Student: The target is CSEP0081, a putative effector protein from Blumeria hordei, with this sequence: MKFSNIPEITTILSLFTSLCATQGVNSGNAKYNCSGVIFYSESINASTAMASTINIGSLNGYPAPYPVYGLSGTAPYHLFPMVKDVMVYAGGVVSKFFLIIDINDIEQGMVYVREGYEGYLPCTAM

The starting nanobody is: QVQLVESGGGLVQAGGSLRLSCAASGSISNILLSGWYRQAPGKQRELVAAITGAGKITYADSVKGRFTLSRDNAKNTVYLQMNSLKPEDTAVYYCNVNRGDAYWGQGTQVTVSS

Backbone model:
């Protein structure tokens, strides 16, 4: 959409730019929406590489076993923390978002935890 | 077809400094993550510092403020400046490049004496 001298169009684009500017520090395509928190492809790809590079459990207990079945990848699966506005988790406080990695070190989506719900909820693919 | 060669390790007294270099041979593209990991005897390999393809840097908590990671893309080289070294920094330091497949250097020994 080209900009024009119409103030309403400029205002709408300004709102879109502001909204995009407030979403995460990550670059690349928006890939998962975890209850309103967006995770981007660069962070996901770098975090997949990190999880595949370190030993299971070596970073505050992560990558940690995720004993589920029915995902498209190859079990077993592990979870690796994802933190809003953090490119790659490297220790410290674990948030409520997690990356799923299969045995072949291929990312299989994200899950999150919610207060009052026992278990993991899937993030929506974008 | 990527070979990584670490250099700059050695023996140093506590409080001293070392600078590690990791030079990559061959053509490097599509790097997802590269950086330094270390392993002390009897311990698991752990992250020290890593840099994404876009240049965002992550440090382990134990080295923040003392270690600085940098990359010279023209030379296909990643550097780790280690200041204020402590005996607990003693380990073999490994360079890693991940492009979906992982490539590891042979390791360079860093020994910090008290």

Tutor: All structures and binding effects here are computational predictions, with no experimental measurement behind them.

Student: Numbering sequentially along each chain, is the nanobody substitution pair A50->I/N96->T affinity-enhancing, affinity-reducing or affinity-neutral?

Tutor: Affinity-reducing, by prediction. It enlarges a CDR2 side chain and puts a branched one in CDR3. Neither design has a reliable placement on the target, so contacts cannot explain the result. The start remains the reference, the best design so far.

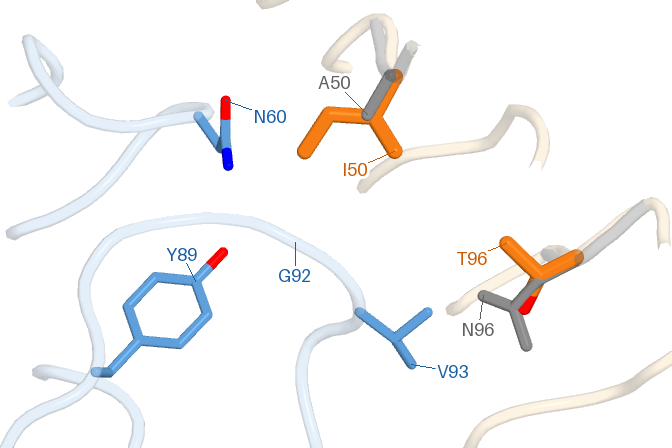
A50->I/N96->T near target N60, Y89, G92 and V93, with the old binder overlaid on the new pose; old side chains are gray, new ones orange and target residues blue. Dashes in these pictures mark polar contacts in a single prediction; a bond that most other predictions lack is treated as absent in the text.

Student: Suppose we introduce L33->F/Y59->F. What happens to binding?

Tutor: Predicted binding decreases. CDR1 gains an aromatic ring and CDR2 loses a hydroxyl, but the pose stays uncertain, leaving no contacts to compare.

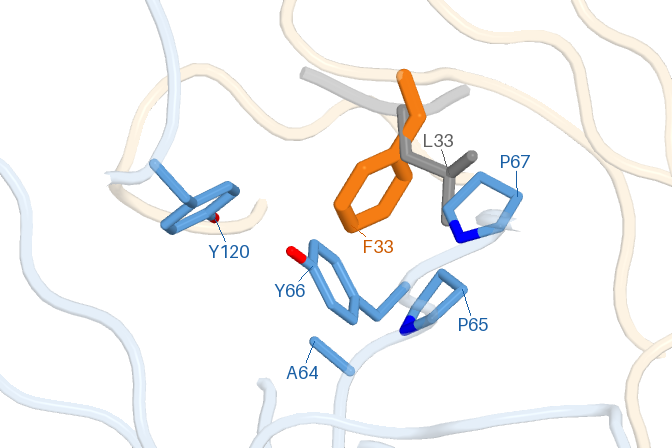
L33->F near target P65, Y66, P67 and Y120, with the old binder overlaid on the new pose.

Student: Does the nanobody bind better with T58->N?

Tutor: No, it is predicted to bind worse. This CDR2 substitution trades a branched alcohol for an amide, and neither version settles convincingly on the target.

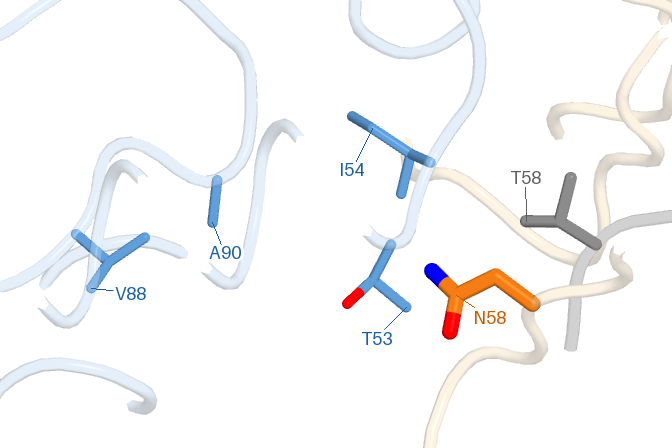
T58->N with target T53, I54, V88 and A90.

Student: How would you categorise T52->S/N96->R?

Tutor: As affinity-reducing in the model. CDR2 loses a methyl group and CDR3 gains a positive charge. Without a dependable pose, I cannot say which matters.

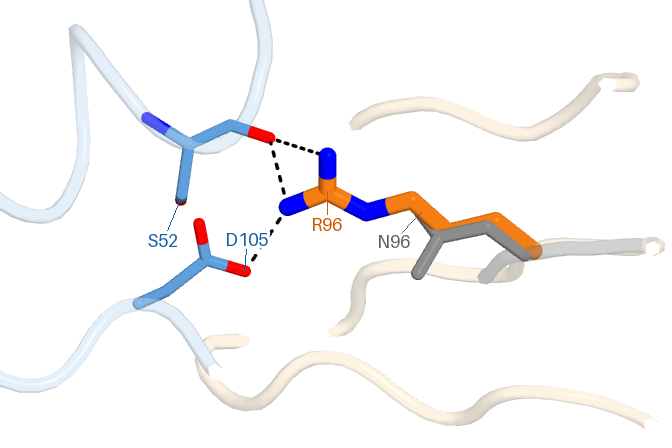
N96->R near target S52 and D105, with the old binder overlaid on the new pose.

Student: What happens with L33->R?

Tutor: Binding is expected to decrease. A hydrophobic CDR1 side chain becomes long and charged, but its partners are unresolved both before and after.

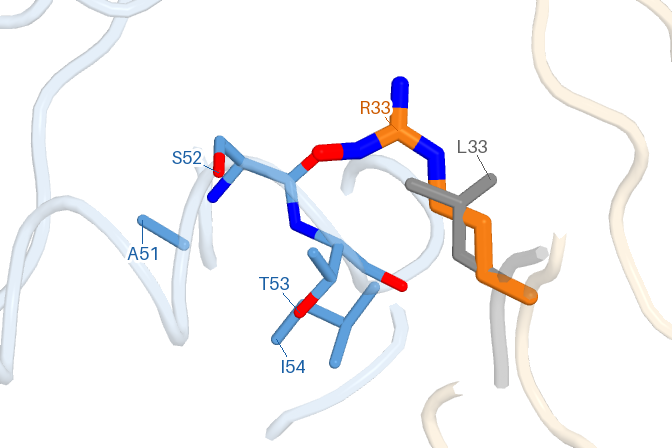
L33->R near target A51, S52, T53 and I54, with the old binder overlaid on the new pose.

Student: Is binding better with L32->V/T58->S?

Tutor: No, the prediction is worse. Both side chains shrink, in CDR1 and CDR2 respectively, and the placement remains too doubtful to suggest a cause. The reference is still the start.

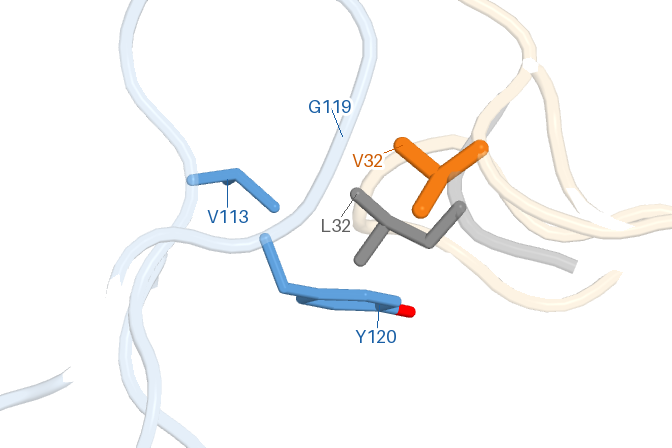
L32->V near target V113, G119 and Y120, with the old binder overlaid on the new pose.

Student: Which category does K56->N fall into?

Tutor: Affinity-enhancing, as computed. A credible pose now appears, with N56 in CDR2 resting against target M87. A short, neutral amide may sit beside that methionine more easily than a long, charged lysine, though there are no reliable lysine contacts for comparison. This candidate becomes the reference.

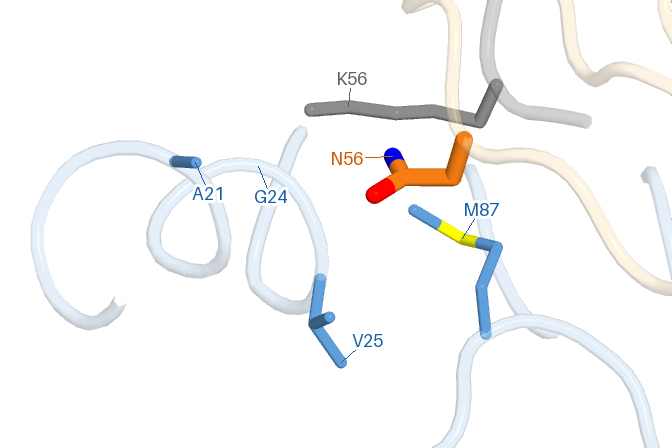
K56->N with target A21, G24, V25 and M87.

Student: Suppose we add T58->N/D101->K. What happens?

Tutor: Predicted binding drops sharply. In the reference, binder T58 lies against target A90, while D101 in CDR3 has no consistent partner. The candidate has no reliable pose. Reversing a charge could matter even without direct contact, but the two substitutions cannot be separated here.

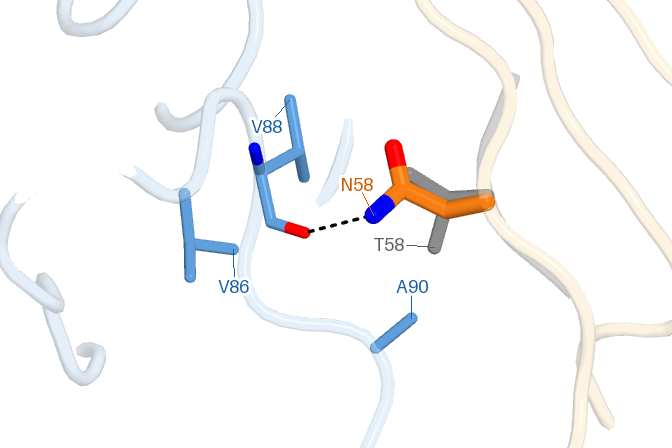
T58->N with target V86, V88 and A90.

Student: Does L33->V/A50->W improve binding?

Tutor: No, it is modelled as much worse. Binder L33 nestles against A49 and M50 on a target helix, and binder A50 just grazes that same methionine. After the substitutions, the placement becomes uncertain. Valine may fall short of the helix, tryptophan may crowd it, or both.

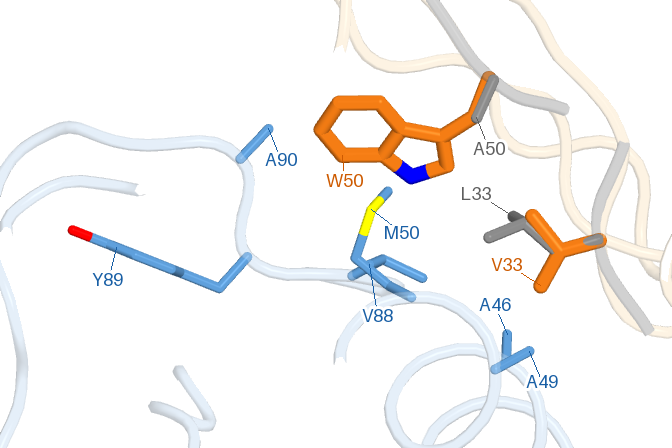
L33->V/A50->W overlaid on the earlier pose, with target A46, A49, M50 and A90.

Student: How would you classify L33->I/G53->K?

Tutor: Strongly affinity-reducing, by prediction. The reference has L33 on target A49 and M50, with CDR2's G53 brushing target E42, and the candidate loses that defined pose. Lysine might seem a natural partner for glutamate, but the loop may need glycine's small size or flexibility. Isoleucine's different branching could equally be responsible.

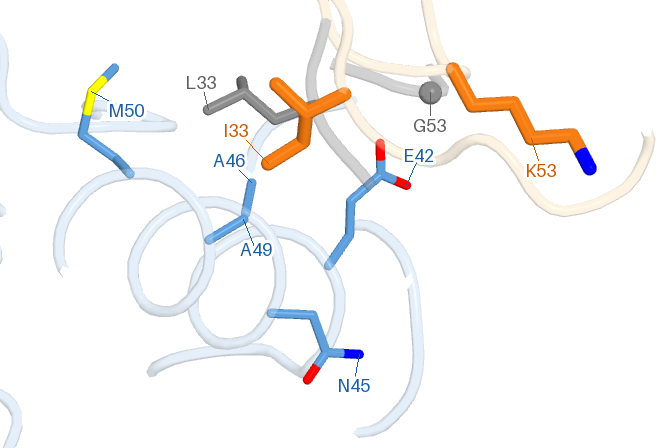
L33->I/G53->K overlaid on the earlier pose, with target E42, N45, A49 and M50.

Student: What happens if we introduce A54->S/T58->N?

Tutor: Predicted binding increases greatly. A54 in CDR2 already touches target E42 and hydrogen-bonds to it through the binder's backbone. Serine keeps that bond and adds one from its hydroxyl, a good partner for a carboxylate. Binder N58 gives up threonine's contact with target A90 and hydrogen-bonds to the backbone of target V88.

T58->N fares poorly in the earlier candidates, so its value may depend on its surroundings. Serine is never tested alone, however, so the credit belongs to the pair. Both enter the reference.

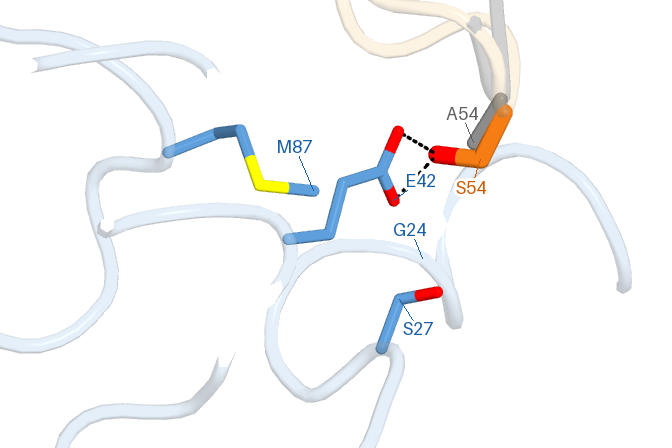
A54->S with target G24, S27, E42 and M87.

Student: Is binding better with T52->I/Y59->F?

Tutor: No, the computed result is far worse. Binder T52 hydrogen-bonds to target E42 while leaning on target M87, and binder Y59 only skims target A90. The candidate has no dependable pose. Isoleucine cannot supply threonine's hydrogen bond, which is a plausible cause, although Y59 loses its hydroxyl too.

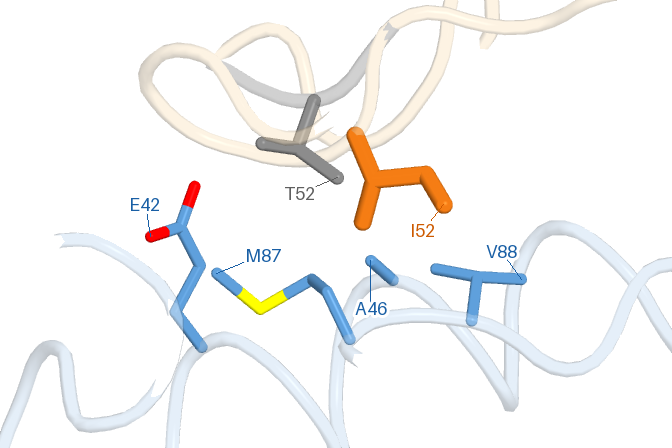
T52->I overlaid on the earlier pose, with target E42, A46, M87 and V88.

Student: Is N56->L enhancing, reducing or neutral?

Tutor: Strongly affinity-reducing in the prediction. Leucine keeps asparagine's contact with target M87 and also reaches target G24. Elsewhere, binder L32 picks up target N45, and binder N58 picks up target A90. These gains do not explain the decline, and they show that touching more of the target need not improve a design. Since lysine also trails asparagine, the position may prefer something compact, polar and neutral.

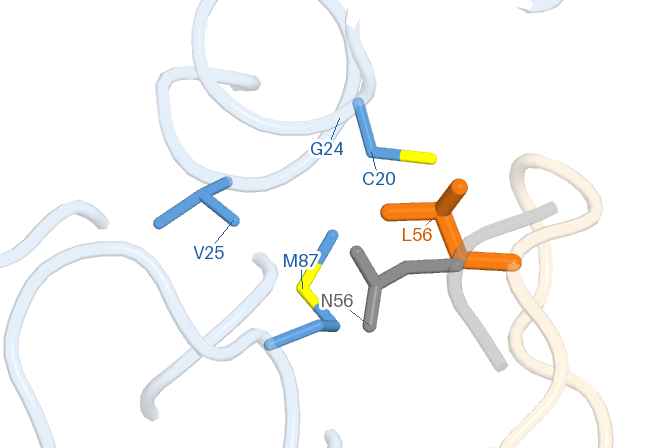
N56->L with target C20, G24, V25 and M87.

Student: And what does N58->D do to binding?

Tutor: It is expected to fall steeply. Binder N58 hydrogen-bonds to the backbone of target V88, whereas aspartate leaves the pose unresolved. The two side chains have nearly the same shape, but aspartate is negative and lacks the amide's donor group. If the partner is a backbone carbonyl, that would suit it poorly.

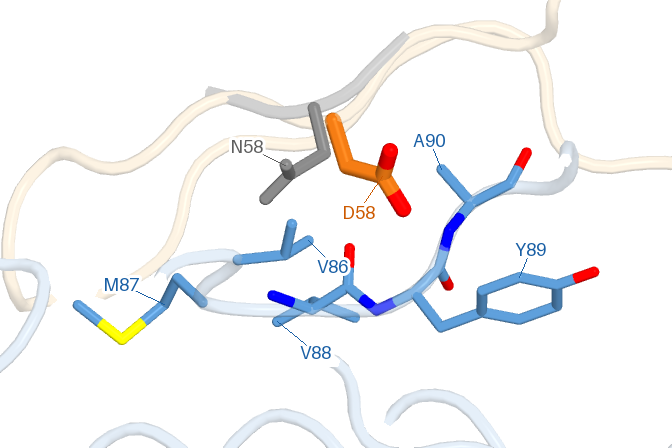
N58->D overlaid on the earlier pose, with target M87, V88, Y89 and A90.

Student: Does the nanobody do better with L33->F/Y59->V?

Tutor: No, much worse in the model. Binder L33's fit against target A49 and M50 and binder Y59's light touch on target A90 give way to an uncertain placement. A rigid ring may fit the helix less well than leucine, but removing the ring at position 59 could also contribute.

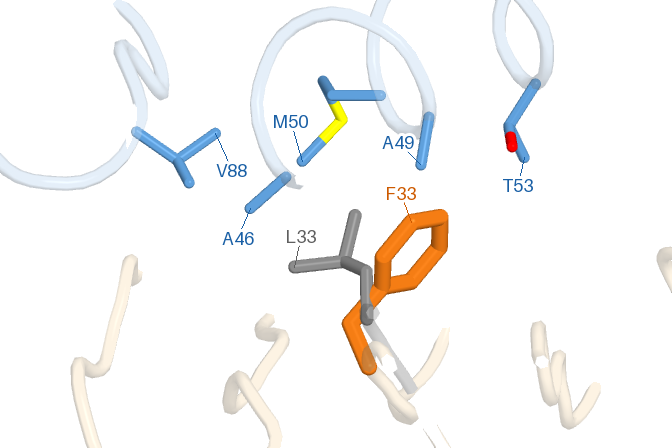
L33->F overlaid on the earlier pose, with target A46, A49, M50 and T53.

Student: Where would you place S54->N?

Tutor: It is predicted to be strongly affinity-reducing. Binder S54 holds target E42 through both backbone and hydroxyl, and with asparagine no trustworthy pose remains. Asparagine can donate hydrogen bonds too, so I infer that size and geometry matter. Both alanine and serine, which are smaller, are compatible with the pose.

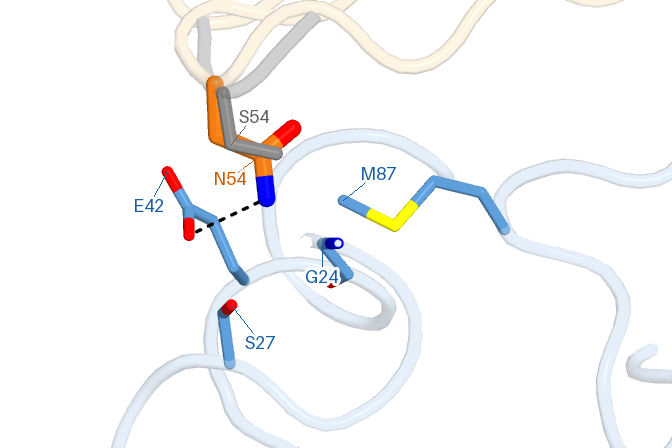
S54->N with target G24, S27, E42 and M87.

Student: Suppose we introduce S34->T/A50->V. What happens?

Tutor: Modelled binding increases. Binder A50 scarcely reaches target M50, while valine sits properly against it. Position 34 in CDR1 has no persistent target contact as either serine or threonine. Modest extra hydrophobic bulk at position 50 is the visible explanation, though threonine could help indirectly. The poorer isoleucine and tryptophan candidates there carry other substitutions, so they set no firm size limit. This pair joins the reference.

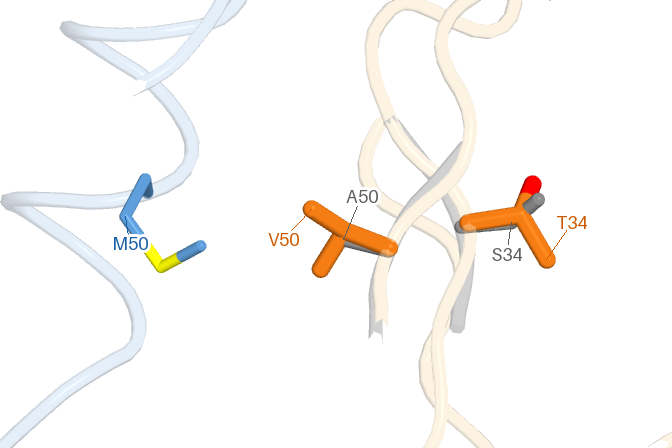
S34->T/A50->V with target M50.

Student: Is binding improved by L33->Y/Y59->F?

Tutor: No, it is predicted to be far worse. Binder L33 again starts on target A49 and M50, with binder Y59 at the edge of target A90, and the candidate cannot be placed reliably. Every candidate replacing L33 does worse, which suggests leucine suits this nonpolar patch. Still, its only solo substitution is made in a design without a reliable pose.

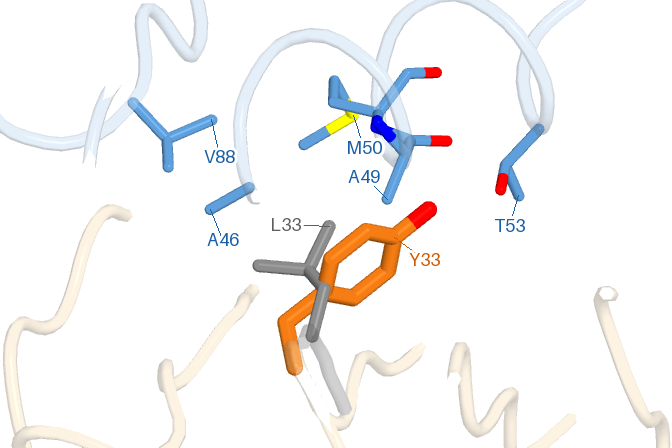
L33->Y overlaid on the earlier pose, with target A46, A49, M50 and T53.

Student: How would you categorise L32->K/N98->R?

Tutor: As strongly affinity-reducing, by computation. Binder L32 and CDR3's N98 both lie against target A49, and N98 also hydrogen-bonds to target T53. The candidate loses its defined pose. Long, positive side chains may be awkward on this uncharged stretch of helix, though either substitution could dominate.

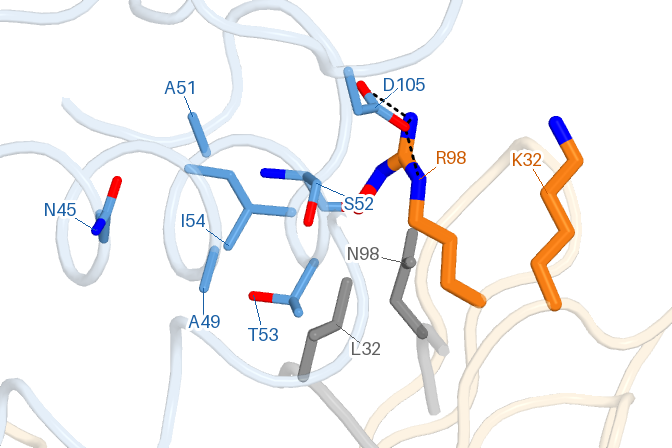
L32->K/N98->R with target N45, A49, S52 and T53.

Student: Which design is best overall?

Tutor: The one carrying S34->T/A50->V/A54->S/K56->N/T58->N. It is predicted to bind far better than the start, and its interface is modelled with confidence. Its sequence is: QVQLVESGGGLVQAGGSLRLSCAASGSISNILLTGWYRQAPGKQRELVAVITGSGNINYADSVKGRFTLSRDNAKNTVYLQMNSLKPEDTAVYYCNVNRGDAYWGQGTQVTVSS

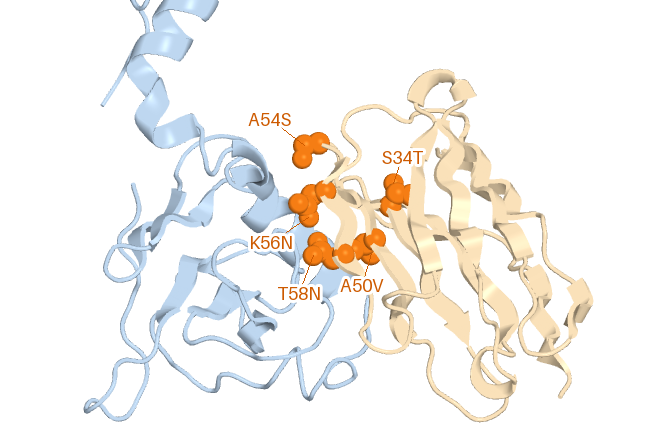
The whole final complex, with the target pale blue, the binder pale orange and side chains that differ from the start as orange spheres.

Student: So what does this target want from a binder?

Tutor: The predictions favor small, well-placed hydrogen-bond donors around target E42. These are the binder's T52 and S54 hydroxyls and the backbone of its G53 and S54. Along the nearby target loop, they favor neutral amides, with binder N56 joining T52 against target M87 and binder N58 bonding to the backbone of target V88.

On the target helix, they favor moderately sized aliphatic side chains: binder L32 and L33 against target A49, and binder L33 and V50 against target M50. Binder N98 adds a hydrogen bond to target T53.

The framework also contributes, although no candidate tests it. Binder Y37 covers target T53 and I54, binder W104 meets target T53, binder L47 touches target M50 and A90, and binder D61 hydrogen-bonds to the backbone of target G92.

The clearest things to avoid, from single substitutions in the binder, are asparagine at 54, leucine or lysine at 56, and aspartate at 58. With less certainty, the predictions also disfavor replacing L33, removing the T52 hydroxyl, placing tryptophan at 50, and putting long positive side chains at 32, 53 or 98.